The target is an archaeal DUF302 domain-containing protein, possibly a single domain of it. Its site is mostly helical, with two phenylalanines among largely polar and charged neighbours, and the binder is a nanobody (VHH). All structures and outcomes here are a model's predictions, with nothing measured at the bench.

Target sequence: MKVEEIISKFGFDQTVEFLERSVDENGLKTVSVINAQANLRKIGVETGGNKILEVFHPKLAKEVFDSDLRAGIVPPLRIYIYEENGTTHVETQNAAELFSEFNGLEELGRKVDGMLNSVIKSVK

Starting nanobody: EVQLVESGGGLVQAGESLRLSCAASGSISDATVGGWYRQPPGKQREGVAAITSKDFKLYAESVKGRFAISKANAKNTVYLQMNSLRPEDTAVYYCKVDTYSDSYWGQGTQVTVSS

This is the structural model for those sequences.
């Protein structure tokens, strides 16, 4: 699986906050957030910042379902933010790749990739 | 194609203020984010502040409470008000404007803060 990856020019907390806002402003919604740092802390493991933003939009989901119900397994798409050695990393899935095995979703996949790239470049 | 020109840099004393401007030479009606970055001597470029098209603002921790980003959409201009300047703020300051499809960078303006 290929991912798009960048290094944020901002700290972890600032990056997460700005990306959540940028998701909204780029035609997507944050459906859920996975806070792996908090989850690992519950079992006594300390880590750096580690969050996944799961993003999509109901209007895009309708387009997916109208084209191929089997592709409903693909959304939401993930934006992964983590700290390593004082550096904040951001990764996204490639929507065009994930949708490539389903009917009629090539253009939508490229559209979603454009949105995801626009989101992450905001901290690049 | 958009070209960005920064202005307002210079030499100031610690504790003083400067206002940077970033003027776009073409239409930025589809701009999504405006931002300011800086490159201190001998260091990598780092983020200072960003502003979205809906006026949400983000600041690096080191400048919170001292710097303020703003924009004037009618003038295609992004601003950075820098108050209570410190020698550590010495850097070349770069403007960045993002659109949906592209990112544009200015050429930079020098800010030097003497003690």
């Amino acid at each position: 699986m290929k991912v798009e990856e960048i290094i944020s020019k901002f700290g972890f907390d600032q990056t997460v906050e700005f990306l959540e806002r940028s998701v909204d402003e780029n035609g997507l919604k944050t459906v859920s957030v996975i806070n792996a740092q908090a989850n690992l802390r519950k079992i006594g493991v300390e880590t750096g910042g580690n969050k996944i933003l799961e993003v999509f939009h109901p209007k895009l989901a309708k387009e997916v379902f109208d084209s191929d119900l089997r592709a409903g397994i693909v959304p939401p798409l993930r934006i992964y933010i983590y700290e390593e050695n004082g550096t904040t990393h951001v990764e996204t899935q490639n929507a065009a790749e994930l949708f490539s095995e389903f009917n009629g979703l090539e253009e939508l996949g490229r559209k979603v990739d454009g949105m995801l790239n626009s989101v992450i470049k905001s901290v690049k | 194609e958009v070209q960005l020109v920064e202005s307002g840099g210079g030499l100031v004393q610690a504790g003083e203020s400067l206002r940077l401007s970033c003027a776009a030479s073409g239409s930025i009606s589809d701009a999504t984010v405006g931002g300011w970055y800086r490159q201190p001597p001998g260091k990598q470029r780092e983020g200072v502040a960003a502003i979205t098209s809906k006026d949400f603002k983000l600041y690096a921790e080191s400048v919170k409470g001292r710097f303020a980003i703003s924009k004037a959409n009618a003038k295609n201009t992004v601003y950075l008000q820098m108050n209570s300047l410190r020698p550590e703020d010495t850097a070349v300051y770069y403007c960045k404007v993002d659109t949906y499809s592209d990112s544009y960078w200015g050429q930079g303006t020098q800010v030097t803060v003497s003690s």

Numbering is sequential along each chain and follows no antibody scheme. At the start, binder V33 in CDR1 and A50, T52, F56 and L58 in CDR2 gathered around target F18. The framework met target K9, F10 and Q14, while CDR3 hydrogen-bonded mainly to target K121.

Trial 1 combined V33E, A50W and F56E, and ranked far below the starting design. All three binder positions had touched target F18, and the variant could not be placed reliably. Crowding that ring with acids and a bulky indole probably spoiled its hydrophobic surroundings.

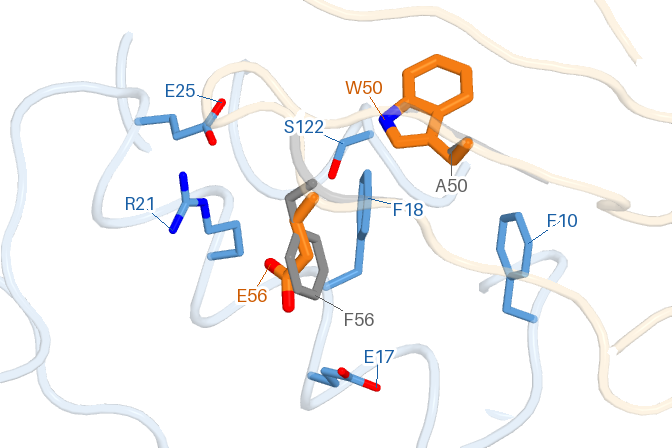
F56E and A50W overlaid on the earlier pose near target F18 and R21, with old side chains gray, new ones orange and target residues blue. Throughout, dashed lines are the polar contacts of just the one model drawn; the discussion ignores those that don't recur across predictions.

In trial 2, T52G, L58H and Y100F greatly reduced predicted binding. No dependable pose emerged. The binder lost hydroxyls suited to bonding with target E25 and the M115 backbone, plus a leucine against target F10 and F18; any of these could have mattered.

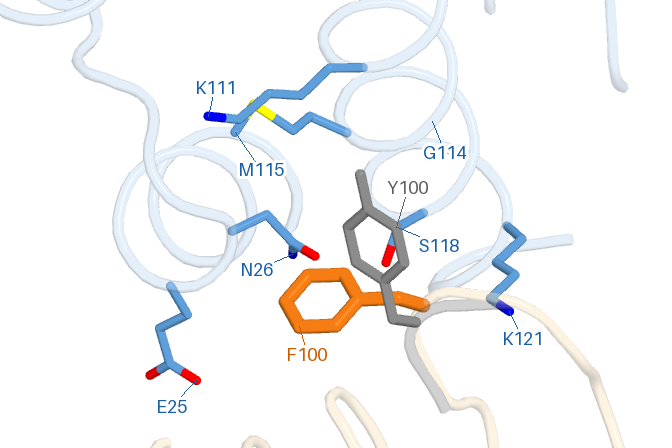
Y100F overlaid on the earlier pose near target G114, M115 and S118.

Trial 3, with K54D, D98N and D102E, underperformed badly in silico. Binder K54 had rested against target E25, and both aspartates had contacted target K121. The new arrangement was uncertain, but an acid beside E25 and less negative charge near K121 both seem unfavorable.

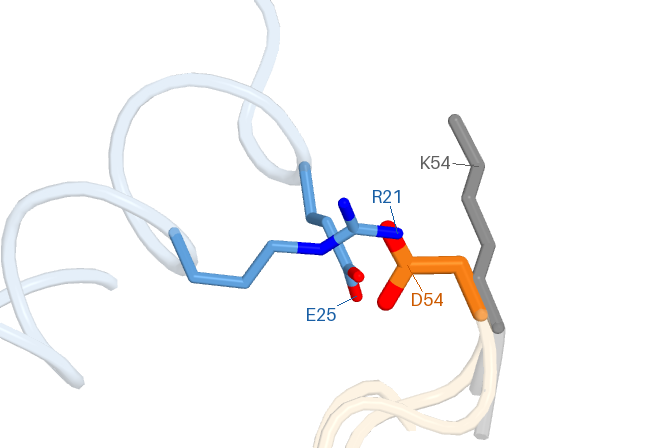
K54D overlaid on the earlier pose near target R21 and E25.

For trial 4, A50G, D98L and D102S were predicted to be highly damaging. They removed a methyl group against target F18 and two acids near target K121. With no trustworthy pose, lost packing and lost charge attraction both remain possible causes.

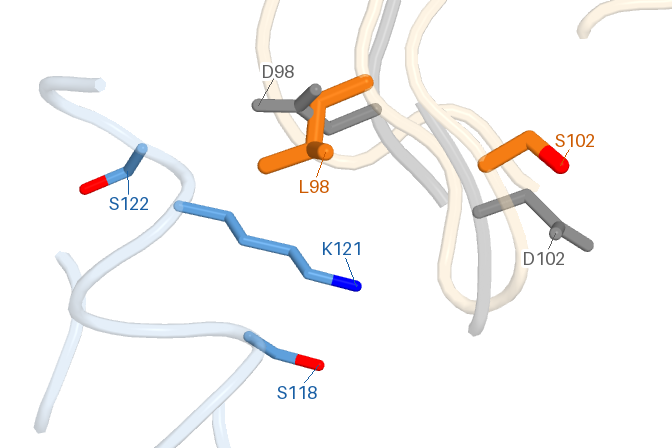
D98L and D102S near target S118, K121 and S122.

Trial 5 introduced Y100H, D102G and S103G, and ranked much lower. Binder Y100 had lain along target G114, M115 and S118, while the D102 backbone bonded to target K121. The variant's placement was unresolved; a smaller ring and two flexible glycines may have loosened CDR3.

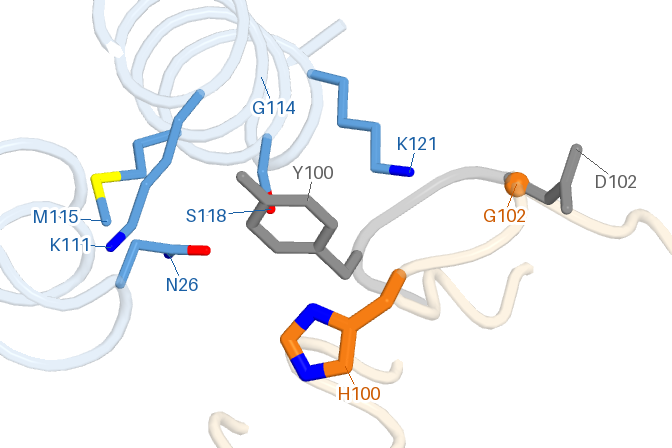
Y100H and D102G overlaid on the earlier pose near target M115, S118 and K121.

Predicted binding was sharply reduced by F56M and L58I in trial 6. Isoleucine kept leucine's partners, target F10, Q14 and F18, whereas methionine retained target F18 and R21 but lost E17. Binder Y100 also lost its backbone hydrogen bond to target K121. Both replacements were hydrophobic, suggesting that shape matters here too.

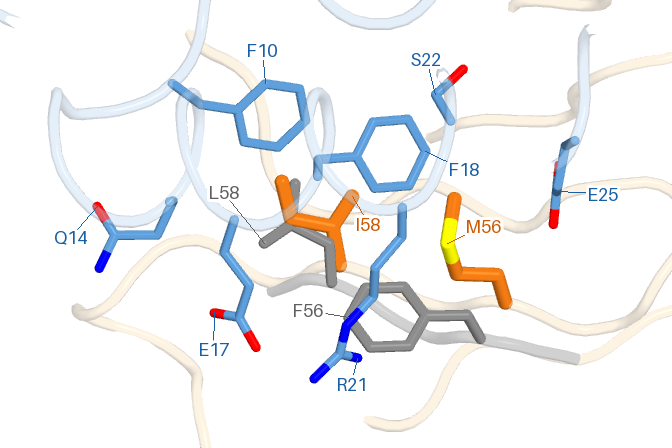
L58I and F56M near target F10, Q14, E17, F18 and R21.

Trial 7 paired D30S with S103T and ranked higher, becoming the running best. Before and after, binder position 30 had no lasting target contact and position 103 only grazed target K121. The contacts do not explain the gain.

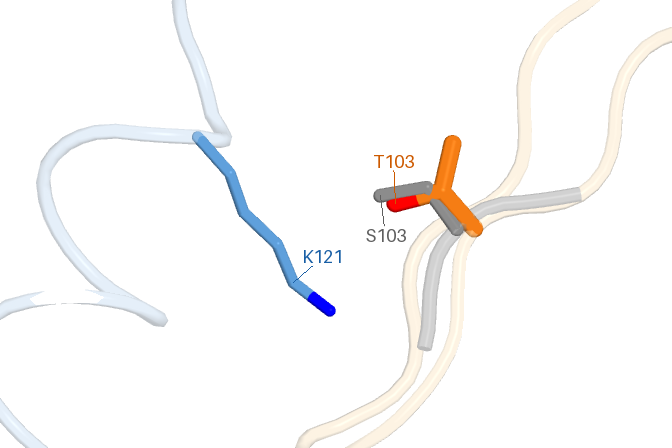
S103T near target K121.

In trial 8, V33I and F56L fell far below the new running best. Both original residues had touched target F18, with binder F56 also spanning target E17 and R21. No reliable pose resulted. Leucine may have covered that surface poorly, or isoleucine may have crowded it.

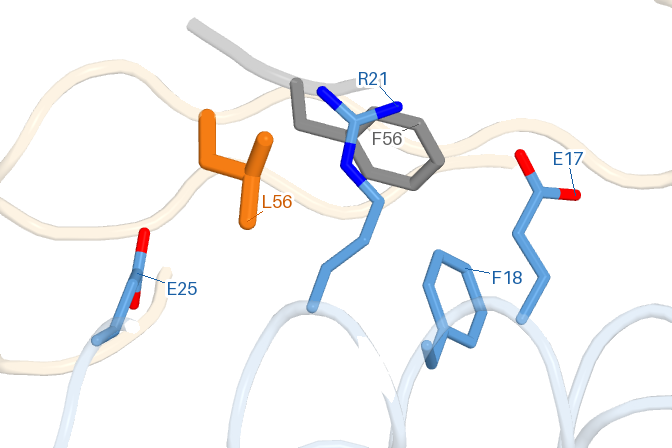
F56L near target E17, F18 and R21.

With S53A, trial 9 improved predicted binding and was carried forward. Serine had only brushed target E25; now the backbones of binder A53 and K54 both hydrogen-bonded to it. Alanine's side chain cannot form such bonds, so it probably helped by favoring a loop shape that presented the backbone to the glutamate.

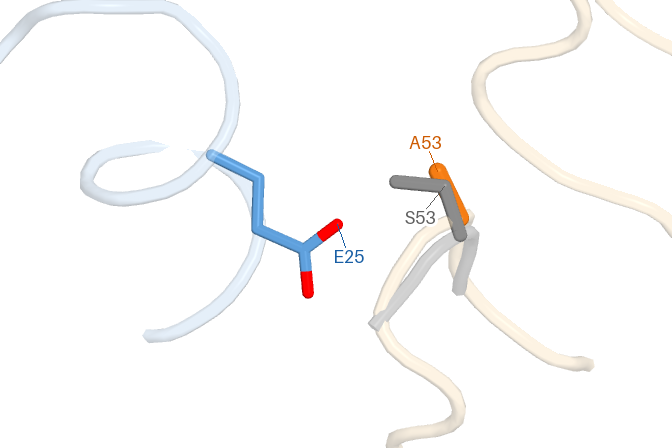
S53A near target E25.

Trial 10 tested S29A and left predicted binding essentially unchanged. Neither residue at this CDR1 position made steady contact with the target, which fits that tolerance. The replacement was not adopted.

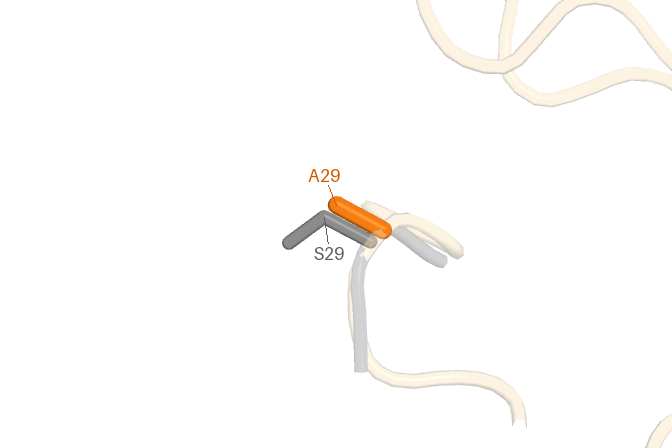
S29A, with no target residue close enough to be drawn.

Together, I51E, L58R and S101N underperformed severely in trial 11. Binder I51 and S101 had been marginal to the interface, whereas L58 sat against target F10 and F18. The complex could not be modelled with confidence, but charge in this nonpolar region is a plausible cause.

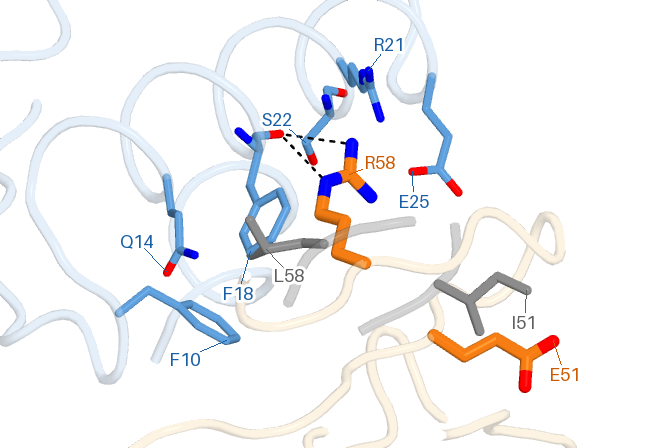
L58R and I51E near target F10, Q14 and F18.

Trial 12 made L58D alone and ranked far lower. Leucine had fitted against target F10, Q14 and F18, while aspartate gave no credible pose. A short, charged side chain would probably give up water there without gaining comparable packing.

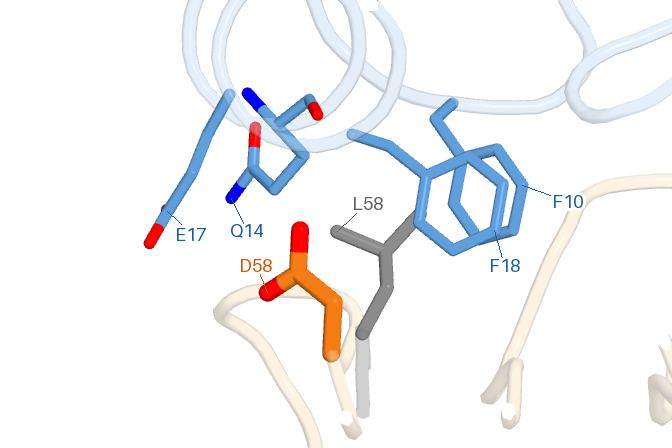
L58D near target F10, Q14 and F18.

A50R, in trial 13, was predicted to be very damaging. Arginine kept alanine's contact with target F18, added F10 and hydrogen-bonded to the target S122 backbone. Binder R45 gained a backbone bond to target K9, but binder Y37 lost its packing against target F10. The added contacts may not have repaid the cost of accommodating a long, charged residue.

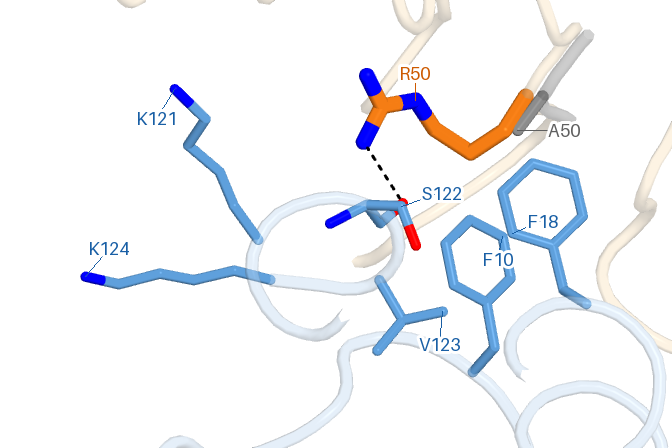
A50R near target F10, F18 and S122.

Trial 14 brought T32S, K54I and Y100R, and predicted binding was greatly reduced. Binder T32 had been peripheral, but the other replacements removed a positive charge beside target E25 and put one near target K121 in place of an aromatic ring. Either could have hurt, though the pose was too uncertain to tell.

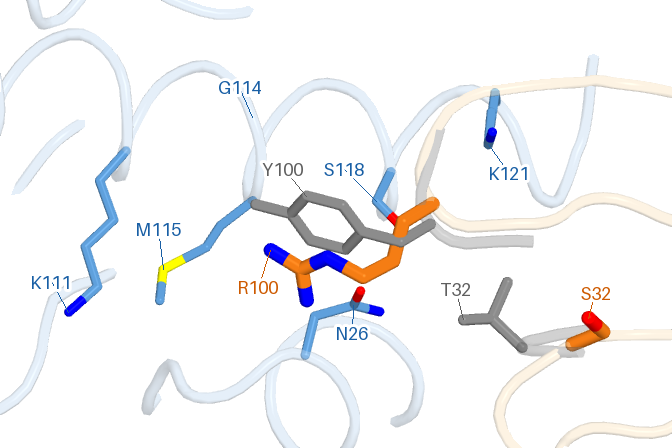
Y100R and T32S overlaid on the earlier pose near target N26, M115, S118 and K121.

In trial 15, Y100D and S101A ranked far beneath the running best. Tyrosine's packing along target G114, M115 and S118 vanished, as did its hydrogen bonds, leaving aspartate skimming target N26, S118 and K121. Binder position 101 stayed marginal, so losing the tyrosine is the likelier explanation.

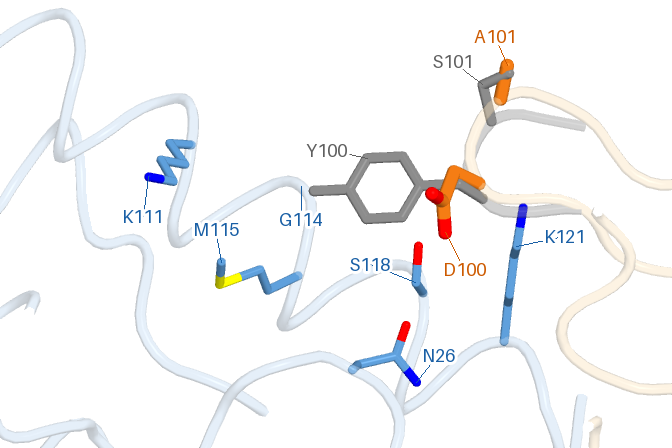
Y100D and S101A near target G114, M115, S118 and K121.

Trial 16, A50F, underperformed by a wide margin in silico. Alanine had sat against target F18, and phenylalanine yielded no convincing pose. Aromatic rings often pair well, but there was apparently too little room for another.

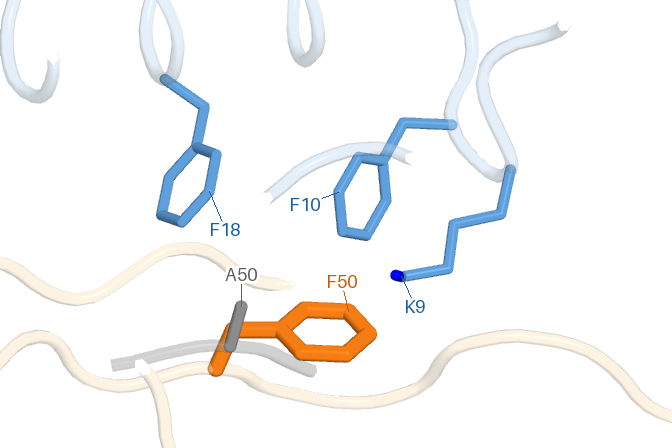
A50F near target K9, F10 and F18.

Trial 17 tried A50P, which also ranked much lower. Alanine's contact with target F18 gave way to an unsettled complex. Proline is compact, but it restricts the backbone and lacks an amide hydrogen, so it may have distorted the binder's strand.

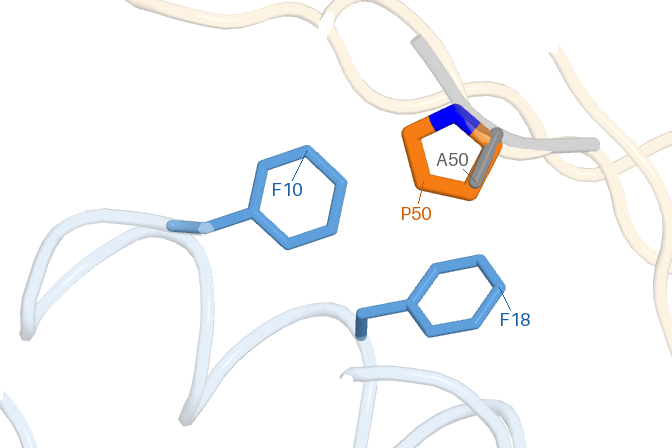
A50P near target F10 and F18.

In trial 18, S29A, V33A and Y59I were predicted to be advantageous, and all three entered the running best. Binder position 29 still made no steady contact, and position 33 let go of target F18 while keeping S122. Position 59 went from grazing target Q14 to bonding with it through the backbone. Elsewhere, binder A50 reached target F10 and binder Y100 stopped packing against target S118. This suggests a small reseating of the nanobody, though no single replacement can be credited.

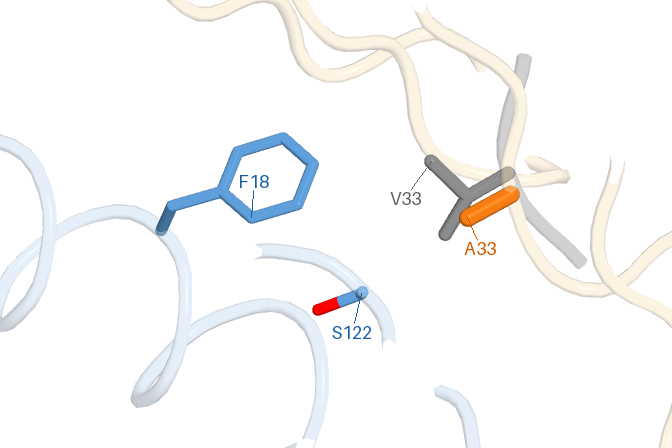
V33A near target F18 and S122.

Trial 19 added T32L and A53N, strongly reducing predicted binding. Where threonine had brushed target N26, leucine pressed against target S118, and asparagine kept the backbone bond to target E25. Binder Y37 gained a bond to the target S122 backbone, but binder A33 and A50 lost their packing against target S122 and F10, respectively, and binder I59 lost its bond to target Q14. The larger side chains may have shifted the nanobody out of its close fit.

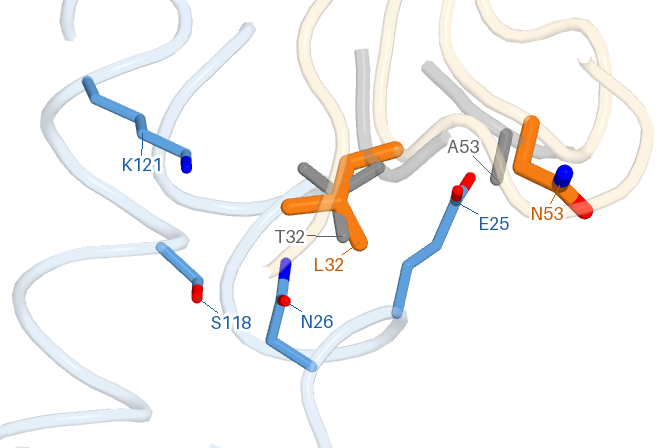
T32L and A53N near target E25, N26 and S118.

The best design overall came from trial 18 and carried S29A, D30S, V33A, S53A, Y59I and S103T. It ranked far higher than the start, with a confidently predicted interface.

Final nanobody: EVQLVESGGGLVQAGESLRLSCAASGSIASATAGGWYRQPPGKQREGVAAITAKDFKLIAESVKGRFAISKANAKNTVYLQMNSLRPEDTAVYYCKVDTYSDTYWGQGTQVTVSS

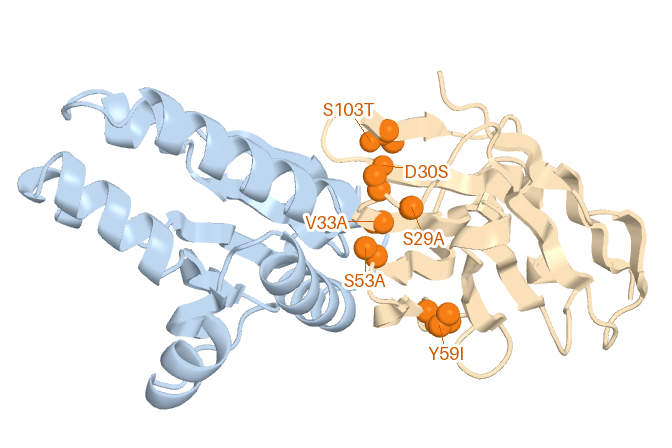
The whole final complex, with the target pale blue, the binder pale orange and side chains that differ from the start as orange spheres.

Against this target, the predictions favor a closely fitted nonpolar surface around target F10 and F18: alanine at binder position 50, leucine at 58 and probably phenylalanine at 56, supported by framework Y37. They also favor keeping binder T52 and K54 beside target E25, Y100 against the helix at target G114, and K96, D98, T99 and D102 around target K121, although these side chains were never tested singly.

Predicted gains came with alanine at binder position 53 and, in combination, at 33, alongside new backbone hydrogen bonds to target E25 and Q14. The predictions argue against charge beside the target's phenylalanines, bulk or proline at binder position 50, and enlarging positions 32 and 53 together. More tentatively, they warn against stripping CDR3 of its tyrosine or its acids.